# Mutating a minibinder against a RES domain-containing protein

The target is a RES domain-containing protein from Gammaproteobacteria.

Target sequence: MILYRLTKTKYLSTAWTGYGAKEAGGRWNSVGTSMVYVSETASLAMLETLVHLHAAQILDYYTLMRIDVPEDQIQSADMDELPDNWAAEEAPPDLAVYGDAWIFTKGSIALRVPSALSPVEYNYLLNPEHPDFYGIIQMAEIIPFQFDSRLKPDRK

Starting binder: QEEEEEEKKFAKKFREEAENAFDAFENPKGKPTREEKKKFLKKKGLDYDKIRKKSKMARVLLALYFDMNFNGKGNPRYIEAIKRLLERALKR

The predicted pose of the binder on its target:
Amino acid sequence: MILYRLTKTKYLSTAWTGYGAKEAGGRWNSVGTSMVYVSETASLAMLETLVHLHAAQILDYYTLMRIDVPEDQIQSADMDELPDNWAAEEAPPDLAVYGDAWIFTKGSIALRVPSALSPVEYNYLLNPEHPDFYGIIQMAEIIPFQFDSRLKPDRK
Amino acid sequence: QEEEEEEKKFAKKFREEAENAFDAFENPKGKPTREEKKKFLKKKGLDYDKIRKKSKMARVLLALYFDMNFNGKGNPRYIEAIKRLLERALKR
Repeated sequence: MILYRLTKTKYLSTAWTGYGAKEAGGRWNSVGTSMVYVSETASLAMLETLVHLHAAQILDYYTLMRIDVPEDQIQSADMDELPDNWAAEEAPPDLAVYGDAWIFTKGSIALRVPSALSPVEYNYLLNPEHPDFYGIIQMAEIIPFQFDSRLKPDRK
Repeated sequence: QEEEEEEKKFAKKFREEAENAFDAFENPKGKPTREEKKKFLKKKGLDYDKIRKKSKMARVLLALYFDMNFNGKGNPRYIEAIKRLLERALKR
């Protein structure tokens, strides 16, 4: 399955480590848990980036990447185990604990999770501690990318 | 290369910490014993044996809950989140 990640170009060398998520925490991980967030589509990866940008950051350089994760290494989150408010703008702590627990299992390279931003699409969590992880990311591809000028705040 | 080596050291350290907590819960070398853990969890409304049969995920959540709650070091908000997840898993 082809999955997408967008990152600032200056952070490209650490894009697959999960360090940013470990330091800051995320929707599906607590502080201290390494995790890599990827999206089902390139447009979802862009949307996920845009909703967290300070306005000036749209002018930074970004790199779009894609990775191919074997289908048998993709598990799915059980929607019946998630809280009713899983899509809330401020994530309930249940989600971070769920993601942490999945990381510790090392049961798969990827976990499919619902997208709070696009209800008909999915995001995927990647486990950098999985024994087969480095073999997958070594095959990652860089795709030429630039945010459209119409997204920039001072466009005339 | 140095950034790649730093990443590997980081991931290894994190994995060792998580594996130690899970191993200590699954294979205690003294107190608390398995029966003492079952009693503690039963007081919290959690059935040790049923939860462990659900999945490896449920076993990990149970170990985290016990470590944080029994040792008194966990964030109460996360302890309650773990308990809610375990309760939802039992209802399936």

All structures and outcomes here come from computed predictions of the interface, not from measurements.

## 1. F10→N + K56→T

The mutant F10→N + K56→T is predicted to bind about as well as the starting design, which remains the parent. Binder position 10, in helix 1, makes no consistent contact with either side chain. In helix 4, threonine still touches target T105 but loses the lysine's hydrogen bond to its backbone, suggesting that this bond is dispensable. Binder R88 also switches its salt bridge from target D94 to D84.

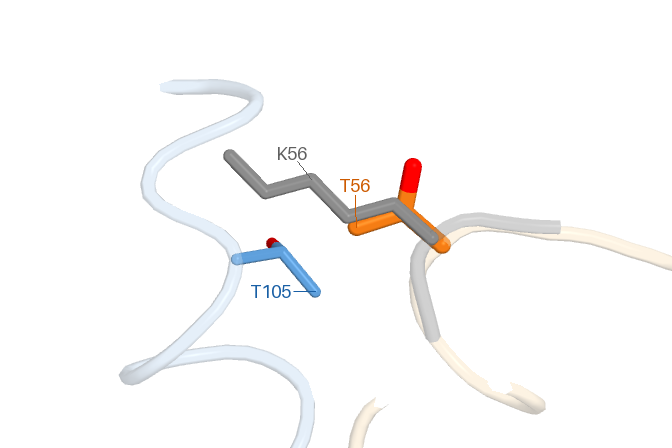
K56→T beside target T105, with the old side chain gray, the new one orange and the target blue. The close-ups each come from a single predicted structure, whose polar contacts are dashed; the text follows the consensus of the predictions, so the two can differ.

## 2. R77→F

R77→F, in helix 5, is disfavored by the calculation and is dropped. Both side chains rest against target P93, so the contacts do not explain the loss. Aromatic rings often pair well with proline, but arginine's charge may be more useful near this acidic surface.

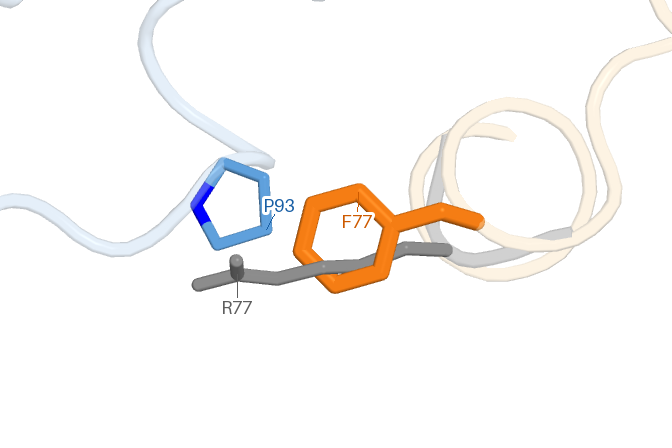
R77→F beside target P93.

## 3. A58→I

A58→I, in helix 4, is expected to enhance affinity, and this mutant becomes the parent. Alanine has no lasting contact with the target, whereas isoleucine reaches target E81, plausibly covering the nonpolar stem of the glutamate. Nearby packing adjusts too: binder A81 picks up target V97, while binder V60 leaves target A101.

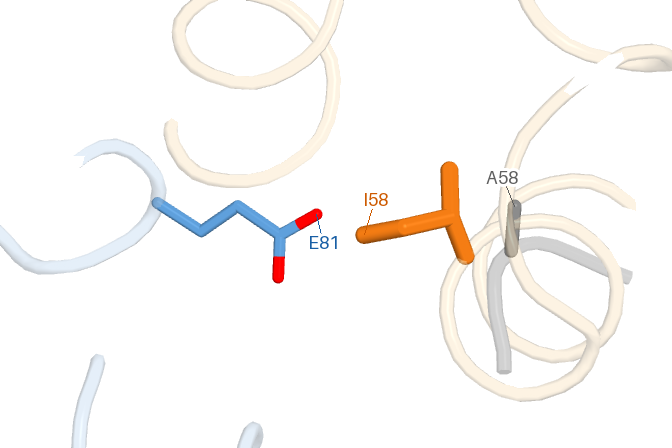
A58→I next to target E81.

## 4. Y78→D

For Y78→D, in helix 5, the predicted effect is negative, so the tyrosine stays. Its ring lies against target V97, which the short aspartate hardly reaches. Binder I82 takes over from A81 in touching that valine, and binder F14 loses target D100. The likely cost is replacing a broad ring with a charge beside a hydrophobic side chain.

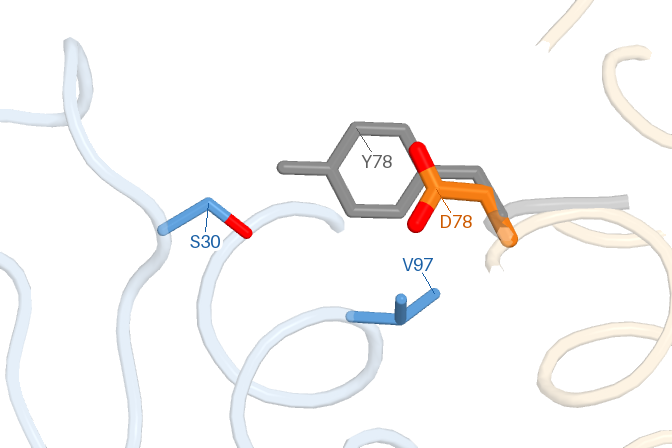
Y78→D with target S30 and V97.

## 5. A18→G + R92→K

With A18→G + R92→K, the binder is predicted to bind more tightly, and both mutations are carried forward. Glycine in helix 1 gives up the alanine's contact with target F104, which now meets binder F14. At the C terminus, arginine pairs with target D80; lysine stays against D80 but forms its salt bridge with target D78.

Binder V60 also regains target A101, and binder I82 replaces A81 against target V97. The hydrophobic face may be seating better, but neither mutation can be credited alone.

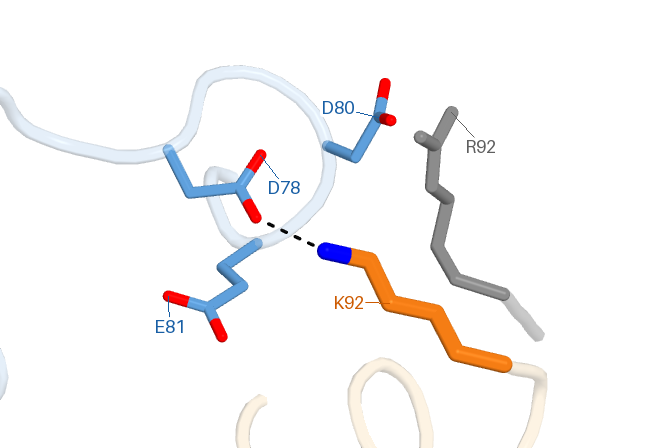
R92→K near target D78, D80 and E81.

## 6. A81→Q

A81→Q, in helix 5, is predicted to impair binding and is not kept. Alanine sits against target P93 and D94, while glutamine touches P93 and V97. Elsewhere, binder K56 loses its hydrogen bond to target T105, and binder V60 and R77 lose target A101 and P93, respectively. Such scattered losses suggest that the longer side chain wedges the surfaces apart.

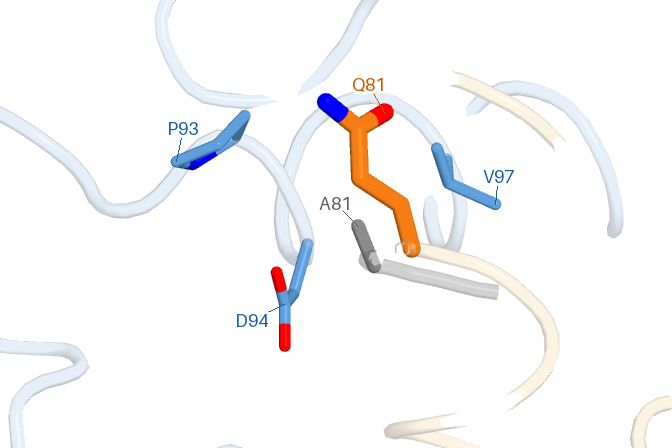
A81→Q among target P93, D94 and V97.

## 7. K92→Y

The K92→Y mutant is predicted to bind more weakly than the parent, which stands. The terminal lysine's salt bridge to target D78 and contact with D80 disappear, and the binder docks differently, with tyrosine against target P93. A positive charge here may help align the binder with the acidic patch.

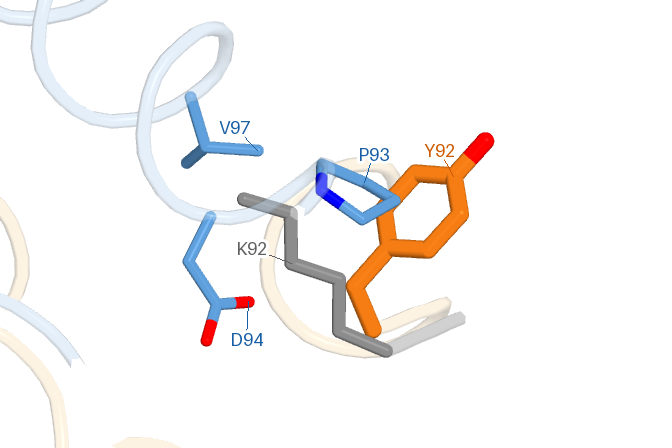
K92→Y with target P93, D94 and V97, the old binder superposed on the new pose.

## 8. M57→I

M57→I, in helix 4, is favored by the calculation and joins the parent. Methionine spreads across target Y98, A101, W102 and T105, whereas isoleucine keeps only the aromatic partners, Y98 and W102. A compact, branched side chain may fit these rings with less flexibility to lose on binding. New polar contacts could also contribute: binder S55 hydrogen-bonds to target E81, and binder K92 forms a salt bridge with target D80.

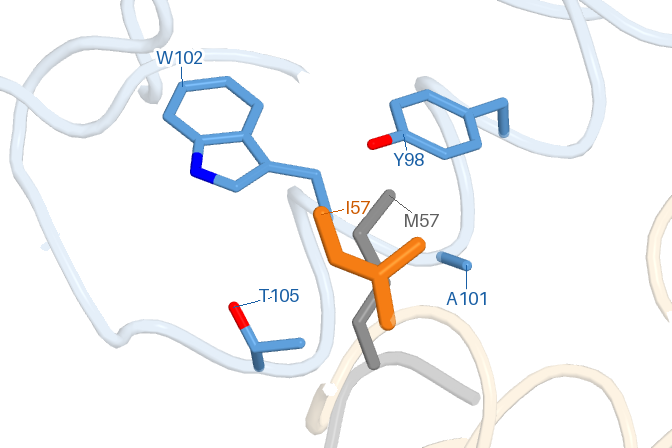
M57→I with target Y98, A101, W102 and T105.

## 9. K9→E + K54→R

The predicted effect of K9→E + K54→R is neutral, and neither mutation is retained. Position 9, in binder helix 1, has no stable target partner before or after. In the loop preceding helix 4, arginine makes a salt bridge to target D78, where the lysine had no regular contact. Binder K92, however, loses its bridge to target D80, so one ion pair may simply offset the other.

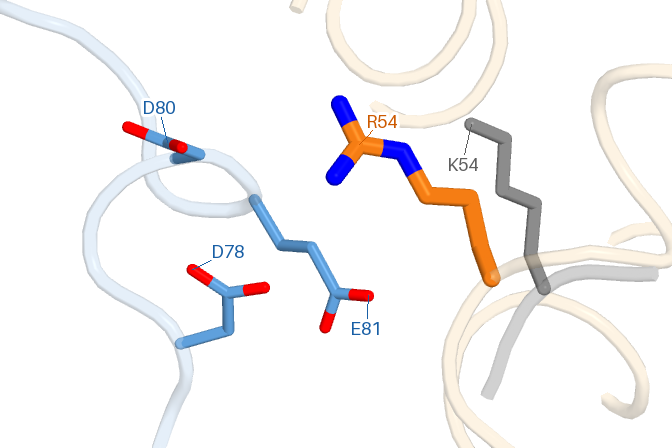
K54→R near target D78, D80 and E81.

## 10. E7→L

E7→L, in helix 1, leaves predicted affinity essentially unchanged, and the parent stays. Glutamate only grazes target V31 and leucine finds no lasting partner, as one might expect at a peripheral site. The bridge from binder K92 to target D80 is again lost, with no evident penalty.

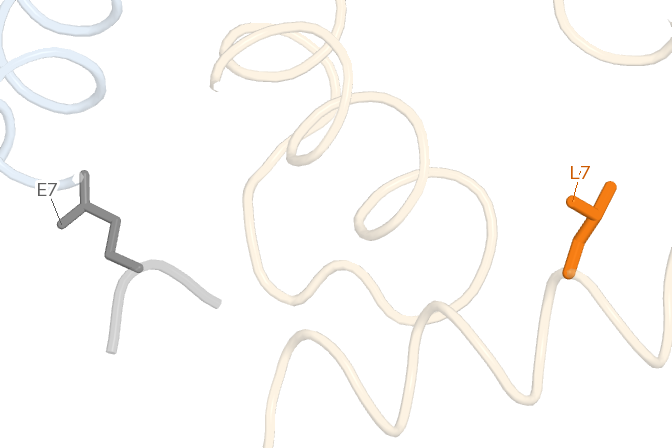
E7→L, with the old binder superposed on the new pose and no target residue near enough to draw.

## 11. S55→Y

S55→Y, in the loop before helix 4, is expected to reduce affinity and is discarded. Serine hydrogen-bonds to target E81. Tyrosine instead lies against target E81, D94 and Y98 and bonds to the D94 backbone, but the binder sits differently on the target. The ring probably cannot fit the parent's arrangement, and its new contacts apparently do not repay the move.

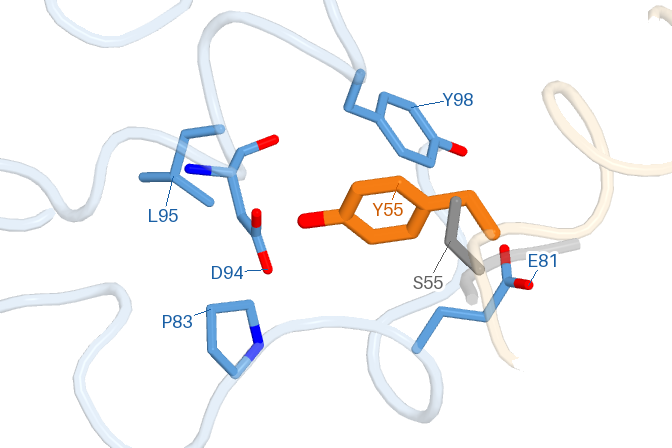
S55→Y with target E81, P83, D94, L95 and Y98, the old binder overlaid on the new pose.

## 12. A81→T

The calculation is indifferent to A81→T, so alanine remains in helix 5. Threonine keeps target D94 and exchanges P93 for V97, which binder I82 relinquishes. Binder R88 and K92 lose their bridges to target D84 and D80, respectively. Taken with the glutamine mutant, this suggests room for a modest side chain but not a long one.

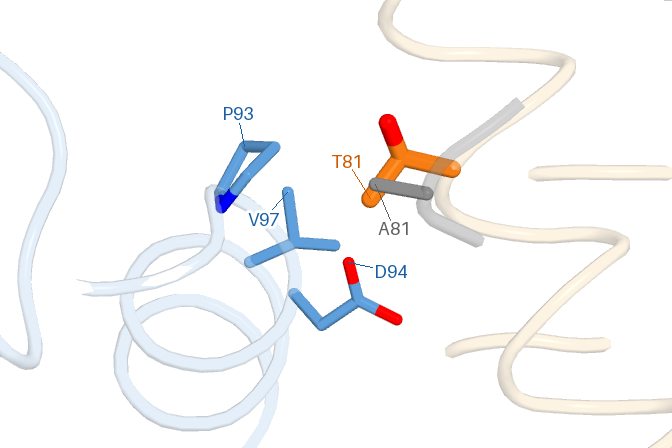
A81→T among target P93, D94 and V97.

## 13. F14→A + L85→I

F14→A + L85→I is predicted to bind much like the parent and is not adopted. Shortening F14 in helix 1 removes its contacts with target D100 and F104. In helix 5, isoleucine preserves the leucine's contacts with target D94 and Y98 and adds V97, while binder R88 swings from target D84 to D94. Both mutations could be harmless, or a loss and a gain could cancel.

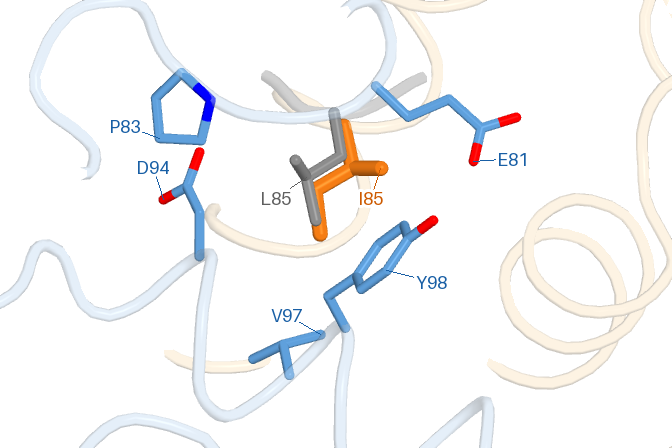
L85→I with target E81, P83, D94, V97 and Y98.

## 14. L61→D

L61→D, in helix 4, is strongly disfavored by the calculation, and leucine is kept. In the parent it nestles against target V97 and A101; with aspartate, the binder can no longer be placed reliably on the target. The likely reason is that a carboxylate would have to shed its water against nonpolar side chains that offer nothing in return.

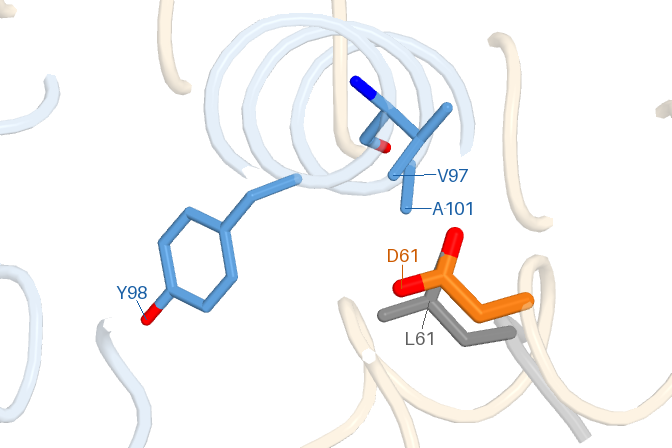
L61→D with target V97, Y98 and A101, the mutant overlaid on the parent's pose.

## 15. F14→M + R88→S

Together, F14→M + R88→S are predicted to impair binding, and the parent is unchanged. Methionine in helix 1 keeps target F104 but loses D100. In helix 5, the parent's R88 forms a salt bridge with target D84, hydrogen-bonds to the backbone of D80 and L82, and runs along E81, L82 and P83. Serine retains only the bond to L82.

Binder K56 also loses its hydrogen bond, and V60 its packing. Since alanine at position 14 is tolerated in mutant 13, removing the arginine is the likelier cause, though neither mutation is tested alone.

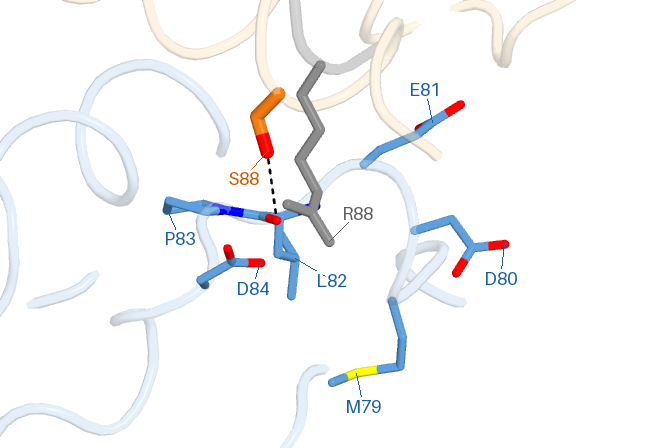
R88→S beside the target segment from M79 to D84.

## 16. K56→H + I58→Y

The predicted effect of K56→H + I58→Y, both in helix 4, is negative, and the pair is dropped. Histidine touches target T105 without the lysine's bond to its backbone. Tyrosine contacts target E81, as isoleucine does, while binder I82 loses target V97. Mutant 1 tolerates losing the same hydrogen bond, so excess bulk at position 58 is a plausible cause, but the effects cannot be separated.

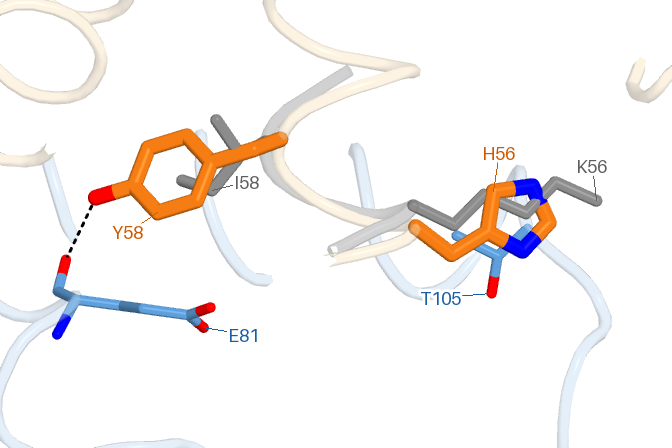
K56→H + I58→Y with target E81 and T105.

## The final design and what the target wants

The best design is mutant 8, which carries A18→G + M57→I + A58→I + R92→K. It is predicted to bind far more tightly than the starting design, and its interface is modelled with confidence.

Final binder: QEEEEEEKKFAKKFREEGENAFDAFENPKGKPTREEKKKFLKKKGLDYDKIRKKSKIIRVLLALYFDMNFNGKGNPRYIEAIKRLLERALKK

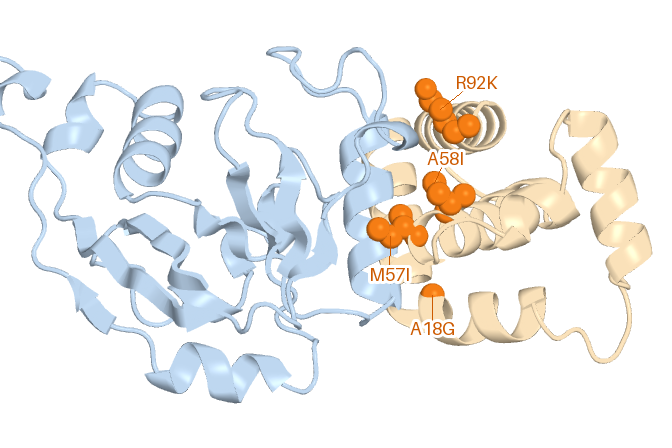
The final complex, with the target pale blue, the binder pale orange and side chains that differ from the start as orange spheres.

The predictions favor a hydrophobic face, built from binder helices 4 and 5, over target V97, Y98, A101 and W102. Binder L61 appears central, with isoleucine preferred to methionine at 57, the Y78 ring against the target's valine, and aliphatic side chains at 60, 82 and 85. Beside target E81, isoleucine is preferred to alanine at binder position 58.

Around this face, they favor positive side chains that complement the target's acids: binder R84 at target D94, binder R88 at target D84 and the neighboring backbone, and binder K92 near target D78 and D80. An added salt bridge does not necessarily raise predicted affinity, however.

Binder positions 55 and 81 are best kept small, with serine at the former and alanine or threonine at the latter. The calculation argues against aromatic replacements at 55, 77 and 92, against aspartate at 78 and, most strongly, against aspartate in place of L61.